# A minibinder against a Cellulomonas LigD-like protein

The binder covers a surface made mostly of loops on a DNA polymerase ligase (LigD)-like protein from Cellulomonas. Prolines and aliphatic side chains lie there beside histidines, an arginine and an aspartate.

Target sequence: MTARPSFVLHDHRVPRPHFDLRLEEGGVLRSWAVPRGLPTRPGQPRLAIAVPDHDLDHLTYTDDTKLIADHGWWELVDRDDRRTVFVLHGLRGAIRYALITTDDGLLLSRTKEQPH

Starting binder, 72 residues: MKPLKEMSKDELQALLMEAGKKYLKAEASSKAKKKDLKAAKKEFNRVLKSFLKKHKDMTKAQVKIWLRFMLQ

The two are predicted to dock like this:
Amino acid sequence: MTARPSFVLHDHRVPRPHFDLRLEEGGVLRSWAVPRGLPTRPGQPRLAIAVPDHDLDHLTYTDDTKLIADHGWWELVDRDDRRTVFVLHGLRGAIRYALITTDDGLLLSRTKEQPH
Amino acid sequence: MKPLKEMSKDELQALLMEAGKKYLKAEASSKAKKKDLKAAKKEFNRVLKSFLKKHKDMTKAQVKIWLRFMLQ
Repeated sequence: MTARPSFVLHDHRVPRPHFDLRLEEGGVLRSWAVPRGLPTRPGQPRLAIAVPDHDLDHLTYTDDTKLIADHGWWELVDRDDRRTVFVLHGLRGAIRYALITTDDGLLLSRTKEQPH
Repeated sequence: MKPLKEMSKDELQALLMEAGKKYLKAEASSKAKKKDLKAAKKEFNRVLKSFLKKHKDMTKAQVKIWLRFMLQ
């Protein structure tokens, strides 16, 4: 088992522009559509939509409609039934997020507390 | 067309997207006949059941949210 599971953020054009966040876990890529992209500051929650898991070949997959916007590795910080806190180590450094289940849907937020 | 249980995850996903398109079109149409809407809904639910058996990572509610985003 690797100590540094991979992630990829796809910039996807069809059926309409959105981003897909994919996290390697348990031998698959757990995946979410994030229509407006990852949040860039605290207090900017973004809708996330669960989509089917993808196989690991998708870490490097591209085509005319699907480009890699970011990639690297990720680490779990904390998880419970409604909340997953994690760090993405991507092209622009380490950024900490929370994926939170709410009554109105799944929200992705950039946390106020950040690694260095 | 082969039986649903013999379809791959990718084949079931493609079929679900097509059945979803027909159902959402019929549901949104003010001119759709009641029998055509009922048939589209029945076919969508049939494919959805098979899809969920192969895609244990998703719930029925998640799939409906995902499809409304992807198909609208």

All structures here are predicted, and every verdict on binding is computed from them rather than measured. Mutations are made in the binder, always on the best version so far, called the working design.

## Helix 3 and the loop before it

With W66P and F69V in place, the binder is predicted to bind far worse. Its Trp66 originally rests on target Val51 and Pro52, while its Phe69 touches target Arg16, His18, Pro35 and Ile49. The variant cannot be placed reliably. Lost aromatic surface could explain this, as could proline disrupting helix 3.

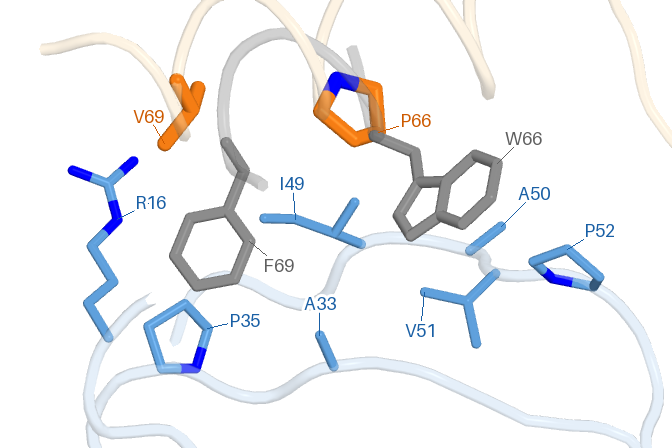
W66P and F69V laid onto the earlier pose, with old side chains gray, new ones orange and target residues, including Arg16, Ile49 and Pro52, blue. These views use one predicted model apiece and draw its polar contacts as dashes; a bond that most other predictions lack is treated as absent in the text.

Calculations indicate that H55Y, D57E and F69M strongly disfavor complex formation. In the binder's loop, His55 had met target Pro52, and Asp57 had met target Asp53. No dependable arrangement emerges afterward. Flexible methionine may substitute poorly for the Phe69 ring, but the loop mutations could also contribute.

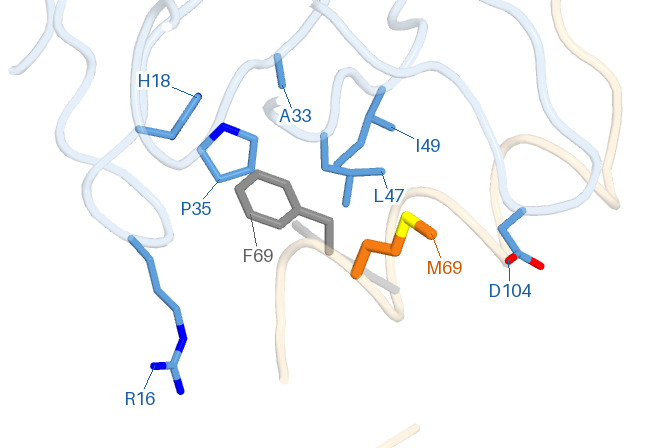
F69M beside target Arg16, His18, Pro35 and Ile49.

By the model's reckoning, the D57N, M70L and L71F variant is a far stronger binder, and it becomes the working design. Binder Asp57 had hydrogen-bonded to the backbone of target Asp53, bringing like charges together. Neutral Asn57 still hydrogen-bonds to that residue, presumably without the repulsion. Binder Leu70 keeps methionine's contact with target Pro15, and Phe71 joins it where leucine had no steady contact. Binder Gln13 also reaches target Pro52. Charge relief and added packing may share the credit.

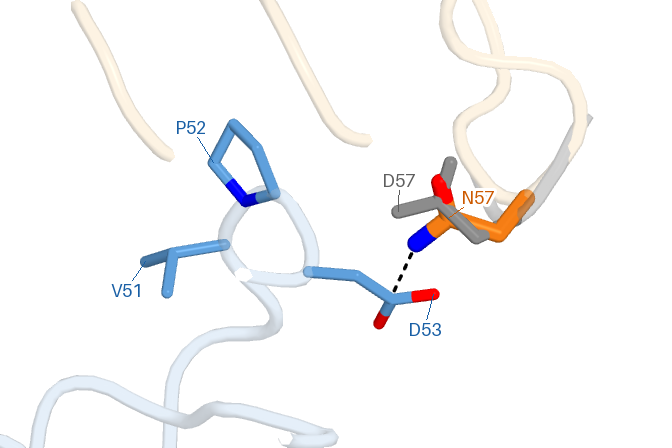
D57N beside target Val51, Pro52 and Asp53.

## Around target Pro52 and Pro15

With Q13Y and E18K, the binder likely ranks below the working design in predicted binding. Tyrosine lies against target Pro52 as glutamine did, and binder position 18 has no lasting target contact either way. The contacts do not explain the decline.

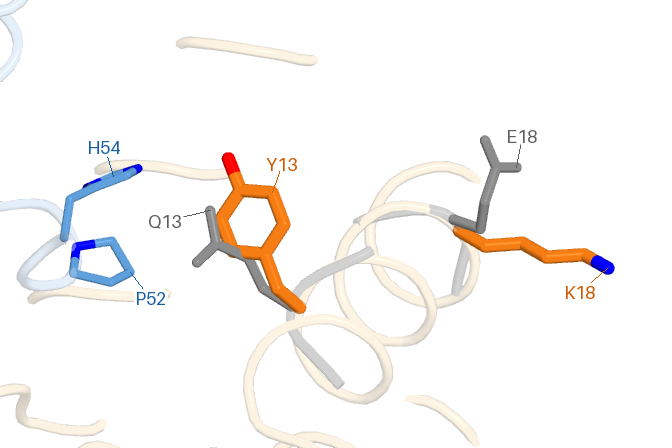
Q13Y and E18K, with target Pro52 and His54.

With N57R, M58S and F71L in place, predicted binding is far weaker. The old residues met target Asp53, Val51 and Pro52, and Pro15, respectively, whereas the variant's position is uncertain. Arginine might attract aspartate, but its bulk or the smaller side chains at binder positions 58 and 71 may outweigh any benefit.

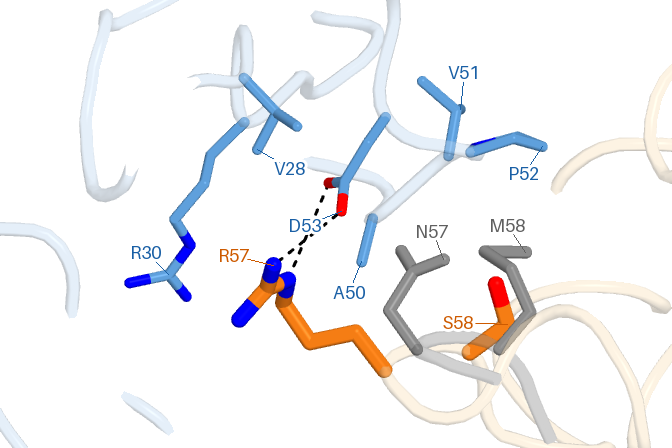
N57R and M58S near target Ala50, Val51, Pro52 and Asp53.

After Q72D, the binder is expected to bind about as before. Its terminal glutamine only grazes target Arg16, while aspartate makes a backbone hydrogen bond to it. That bond brings no evident gain, perhaps because chain ends are mobile, and Gln72 stays.

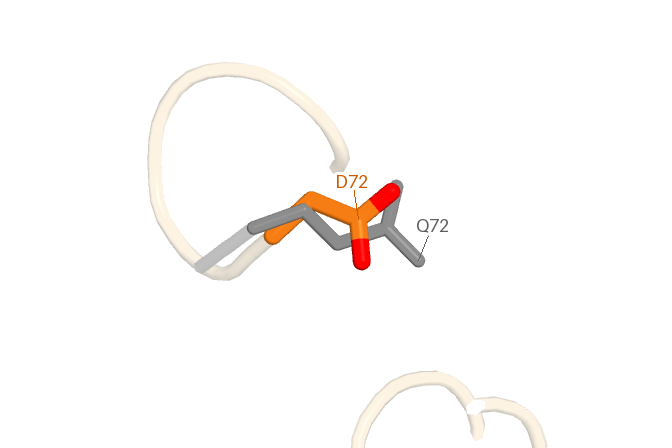
Q72D, with no target residue close enough to draw.

With N57L, Q62G and F71P, the modelled binder does far worse and finds no convincing placement. Leucine's side chain cannot reproduce asparagine's hydrogen bond to target Asp53. Glycine removes the side chain that met target Ala50, and proline replaces the ring on target Pro15. Both could also destabilize helix 3.

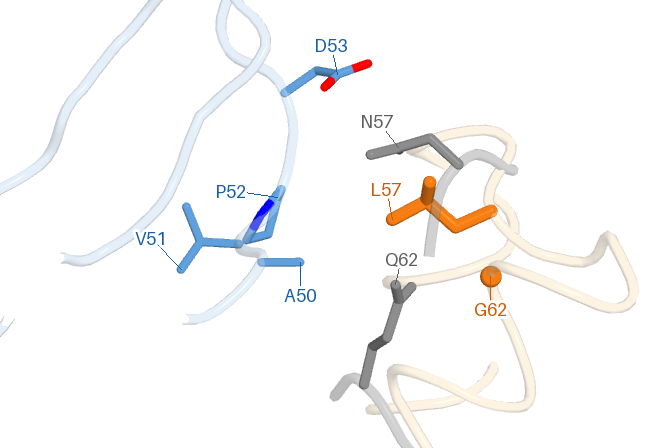
N57L and Q62G laid onto the earlier pose, beside target Ala50 through Asp53.

Calculations suggest that M58I, I65L and L70V weigh heavily against the complex. Binder Met58 had covered target Val51 and Pro52, Ile65 had brushed target Ile49, and Leu70 had met target Pro15. All remain hydrophobic, yet no reliable pose results. Shape may matter, since isoleucine and valine branch close to the backbone and reach less far than the residues they replace.

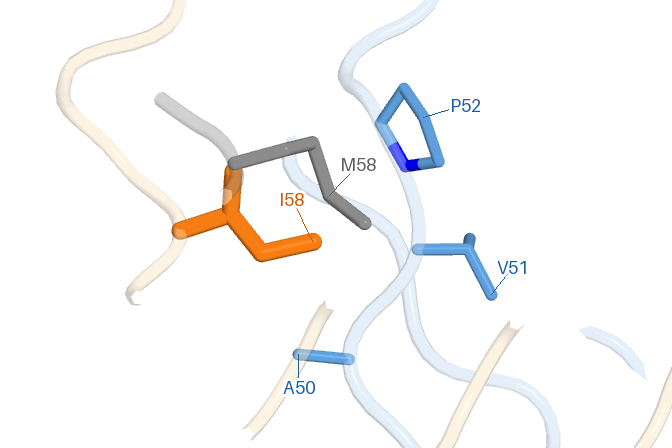
M58I beside target Ala50, Val51 and Pro52.

The Q13R, F69K and L70Q variant is, by the model's estimate, a far weaker binder. The old side chains lay against a surface including target Pro52, Ile49 and Pro15, and the new contacts cannot be trusted. Burying charged or polar groups on such nonpolar residues is probably costly, and binder Lys69 might also repel target Arg16.

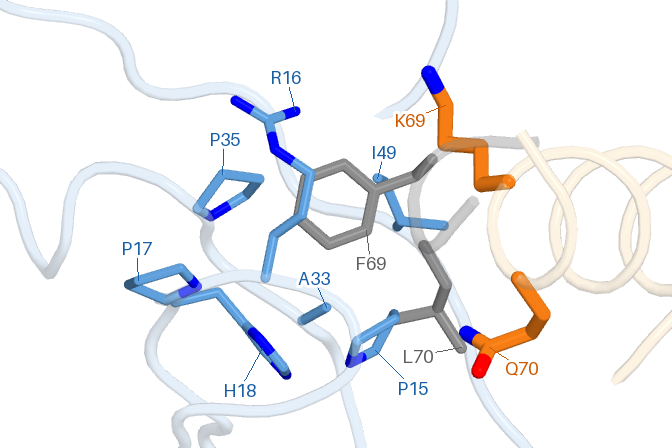
F69K and L70Q near target Pro15, Arg16, His18 and Ile49.

With Q13Y and I65Q, the binder is predicted to rank below the working design. Its residue 13 stays on target Pro52. Binder Gln65 now rests against target Ile49, which isoleucine only skimmed, and binder Trp66 reaches it too. Added contact evidently need not help. A polar amide against a hydrophobic residue may carry a cost, though neither mutation is tested alone.

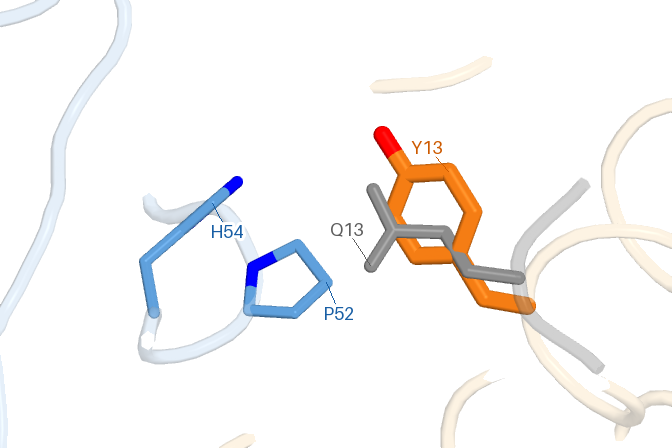
Q13Y beside target Pro52 and His54.

With M58V and F69V in place, computed binding is far weaker, and the complex has no well-defined geometry. Valine shortens both the side chain on target Val51 and Pro52 and the one among target Arg16, His18, Pro35 and Ile49, plausibly leaving both patches underfilled.

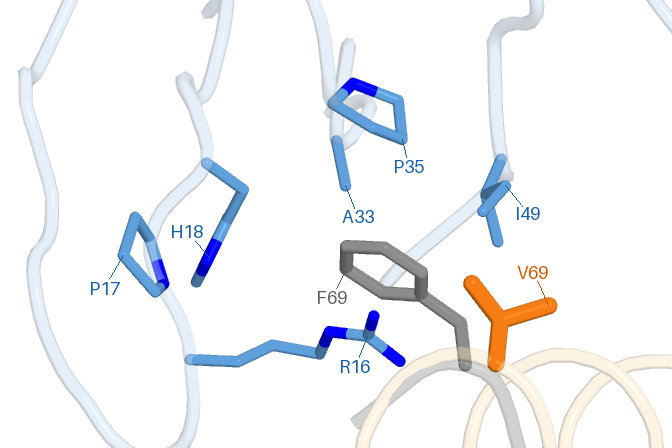
F69V laid onto the earlier pose, among target Arg16, His18, Pro35 and Ile49.

## Helix positions outside the contact surface

After V63T, the binder is expected to bind more tightly, and this becomes the working design. Neither valine nor threonine at this helix 3 position steadily touches the target, so contacts do not explain the gain. The similarly sized but more polar threonine might suit the binder's own structure or its exposure to water.

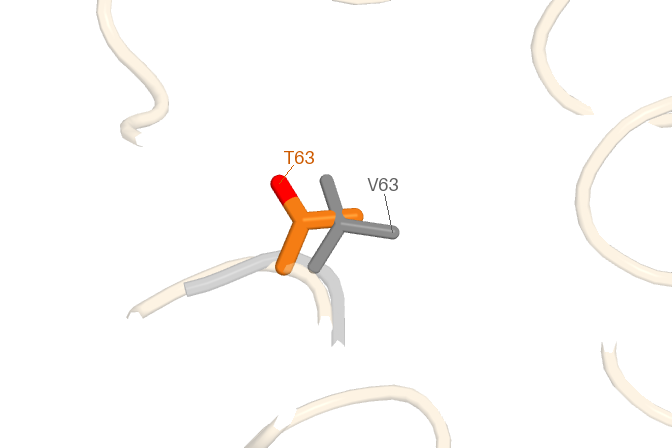
V63T, with no target residue near enough to show.

With K22V in place, the binder is predicted to bind about equally well. This helix 1 position has no persistent target contact before or after, which may be why losing its charge matters little. The working design keeps Lys22.

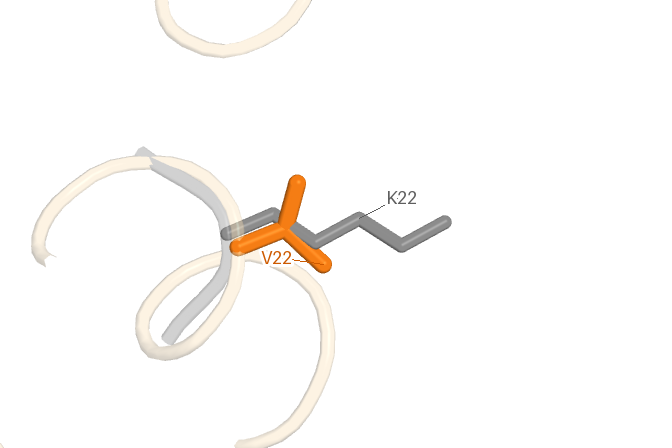
K22V, with no target residue within drawing range.

## The target's Ala50 to Asp53 loop and its surroundings

Calculations indicate that N57Q, F71I and Q72E strongly disfavor binding. Binder Gln57 still touches target Asp53 but loses the hydrogen bond, and Ile71 gives up the contact with target Pro15. Binder Glu72, like glutamine, only grazes target Arg16. Either lost interaction could account for the drop.

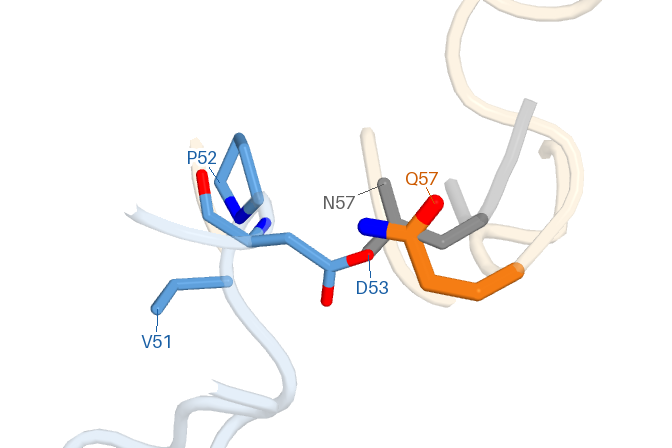
N57Q beside target Val51, Pro52 and Asp53.

With F51Y and N57Q, predicted binding ranks far below that of the working design. Binder Phe51, in helix 2, had rested on target Pro52, which tyrosine scarcely reaches. Gln57 again lacks the hydrogen bond to target Asp53. The repeated loss suggests that glutamine's extra methylene misplaces its amide, although N57Q never appears alone.

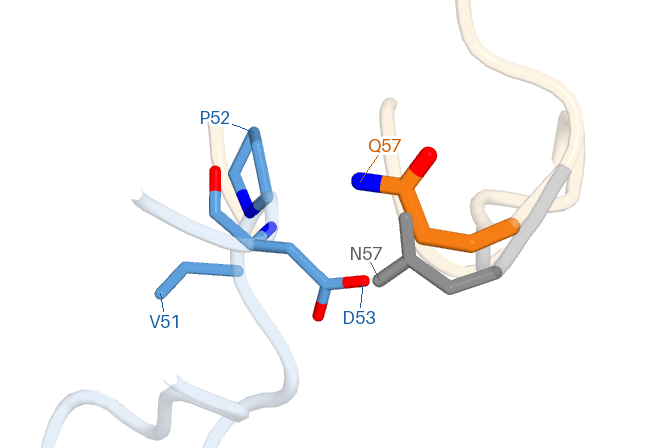
N57Q with the target's Val51 to Asp53 segment.

With M58V and L70F in place, modelled binding is far weaker, with no trustworthy pose. Binder Met58 had spanned target Ala50, Val51 and Pro52, and Leu70 had sat on target Pro15. Valine may be too short for the first site, or phenylalanine too bulky for the second.

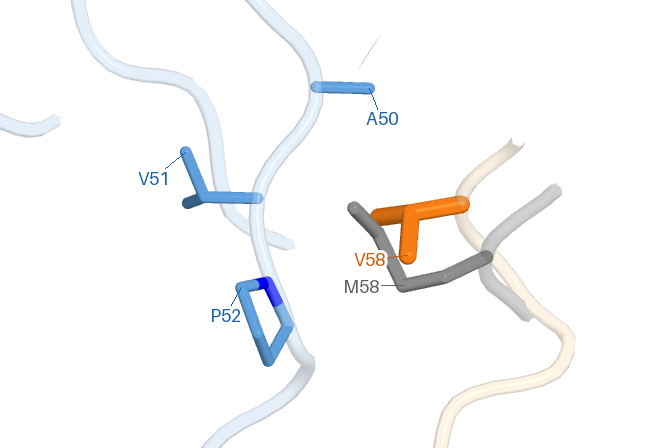
M58V beside target Ala50, Val51 and Pro52.

After Q13Y and Q62K, the binder is expected to bind more tightly, and both mutations enter the working design. Binder Tyr13 and Lys62 preserve the contacts with target Pro52 and Ala50, respectively. Binder Asn57 gains hydrogen bonds to the backbone of target Val51 and Asp53 and now touches target Pro52, suggesting a better-seated loop. Q13Y also appeared in designs that fared worse, so its value may depend on its partners, and neither mutation can take sole credit.

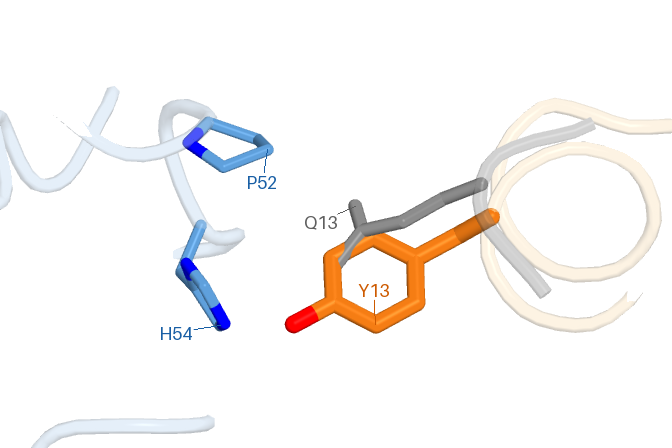
Q13Y with target Pro52 and His54.

With Y13L, F51W and L70M, the binder is predicted to bind far worse. Its Leu13 loses hold of target Pro52, although binder Trp51 keeps that contact and binder His55 gains it. Binder Met70 stays on target Pro15, but Phe71 leaves it, and Phe69 no longer packs against target Arg16. These losses at unmutated positions suggest a shift in how helix 3 sits.

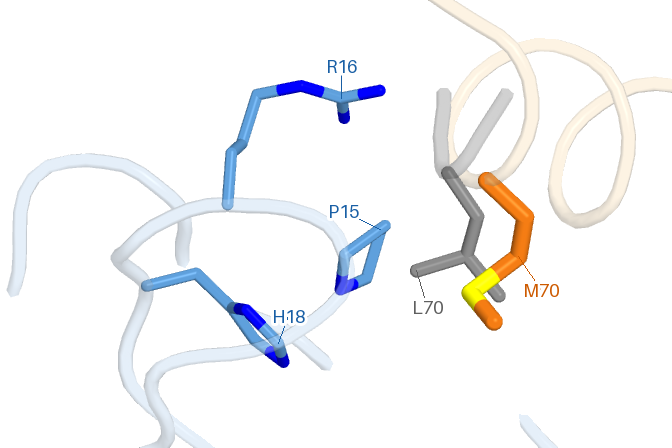
L70M near target Pro15, Arg16 and His18.

## The whole interface

The best design carries Q13Y, D57N, Q62K, V63T, M70L and L71F. Its predicted binding is far better than that of the start, and its interface is modelled with confidence.

Final sequence: MKPLKEMSKDELYALLMEAGKKYLKAEASSKAKKKDLKAAKKEFNRVLKSFLKKHKNMTKAKTKIWLRFLFQ

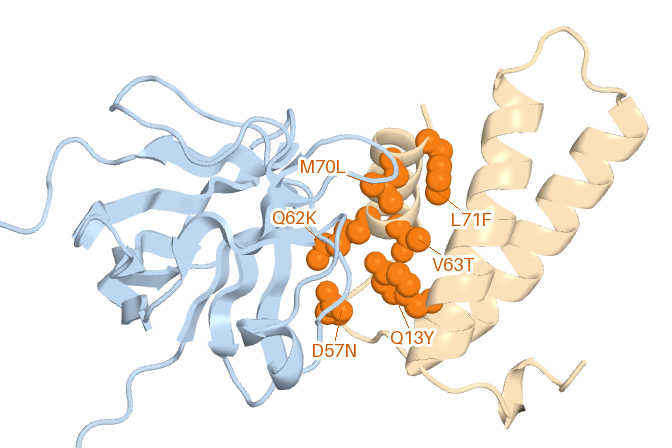
The final complex, with the target pale blue, the binder pale orange and side chains that differ from the start as orange spheres.

The predictions favor hydrophobic cover over both regions of the site. Around target Val51 and Pro52, they favor long, flexible Met58 and aromatic Trp66 on the binder, with its Phe51 and, in this combination, Tyr13 against the proline. Across the site, they favor binder Phe69 among target Arg16, His18, Pro35 and Ile49, where it also makes a backbone hydrogen bond to the arginine, and binder Leu70 and Phe71 on target Pro15.

Among the binder's polar residues, they favor a short, neutral amide at position 57 facing target Asp53, Lys62 on target Ala50 when paired with Tyr13, and Thr63 outside the contact surface. Only the gain from Thr63 is isolated, so the other preferences are inferred from combined mutations.

On that evidence, the predictions argue against a charge or a longer side chain at binder position 57, short or beta-branched residues at 58, losing the rings at 66, 69 or 71, and proline or glycine in helix 3.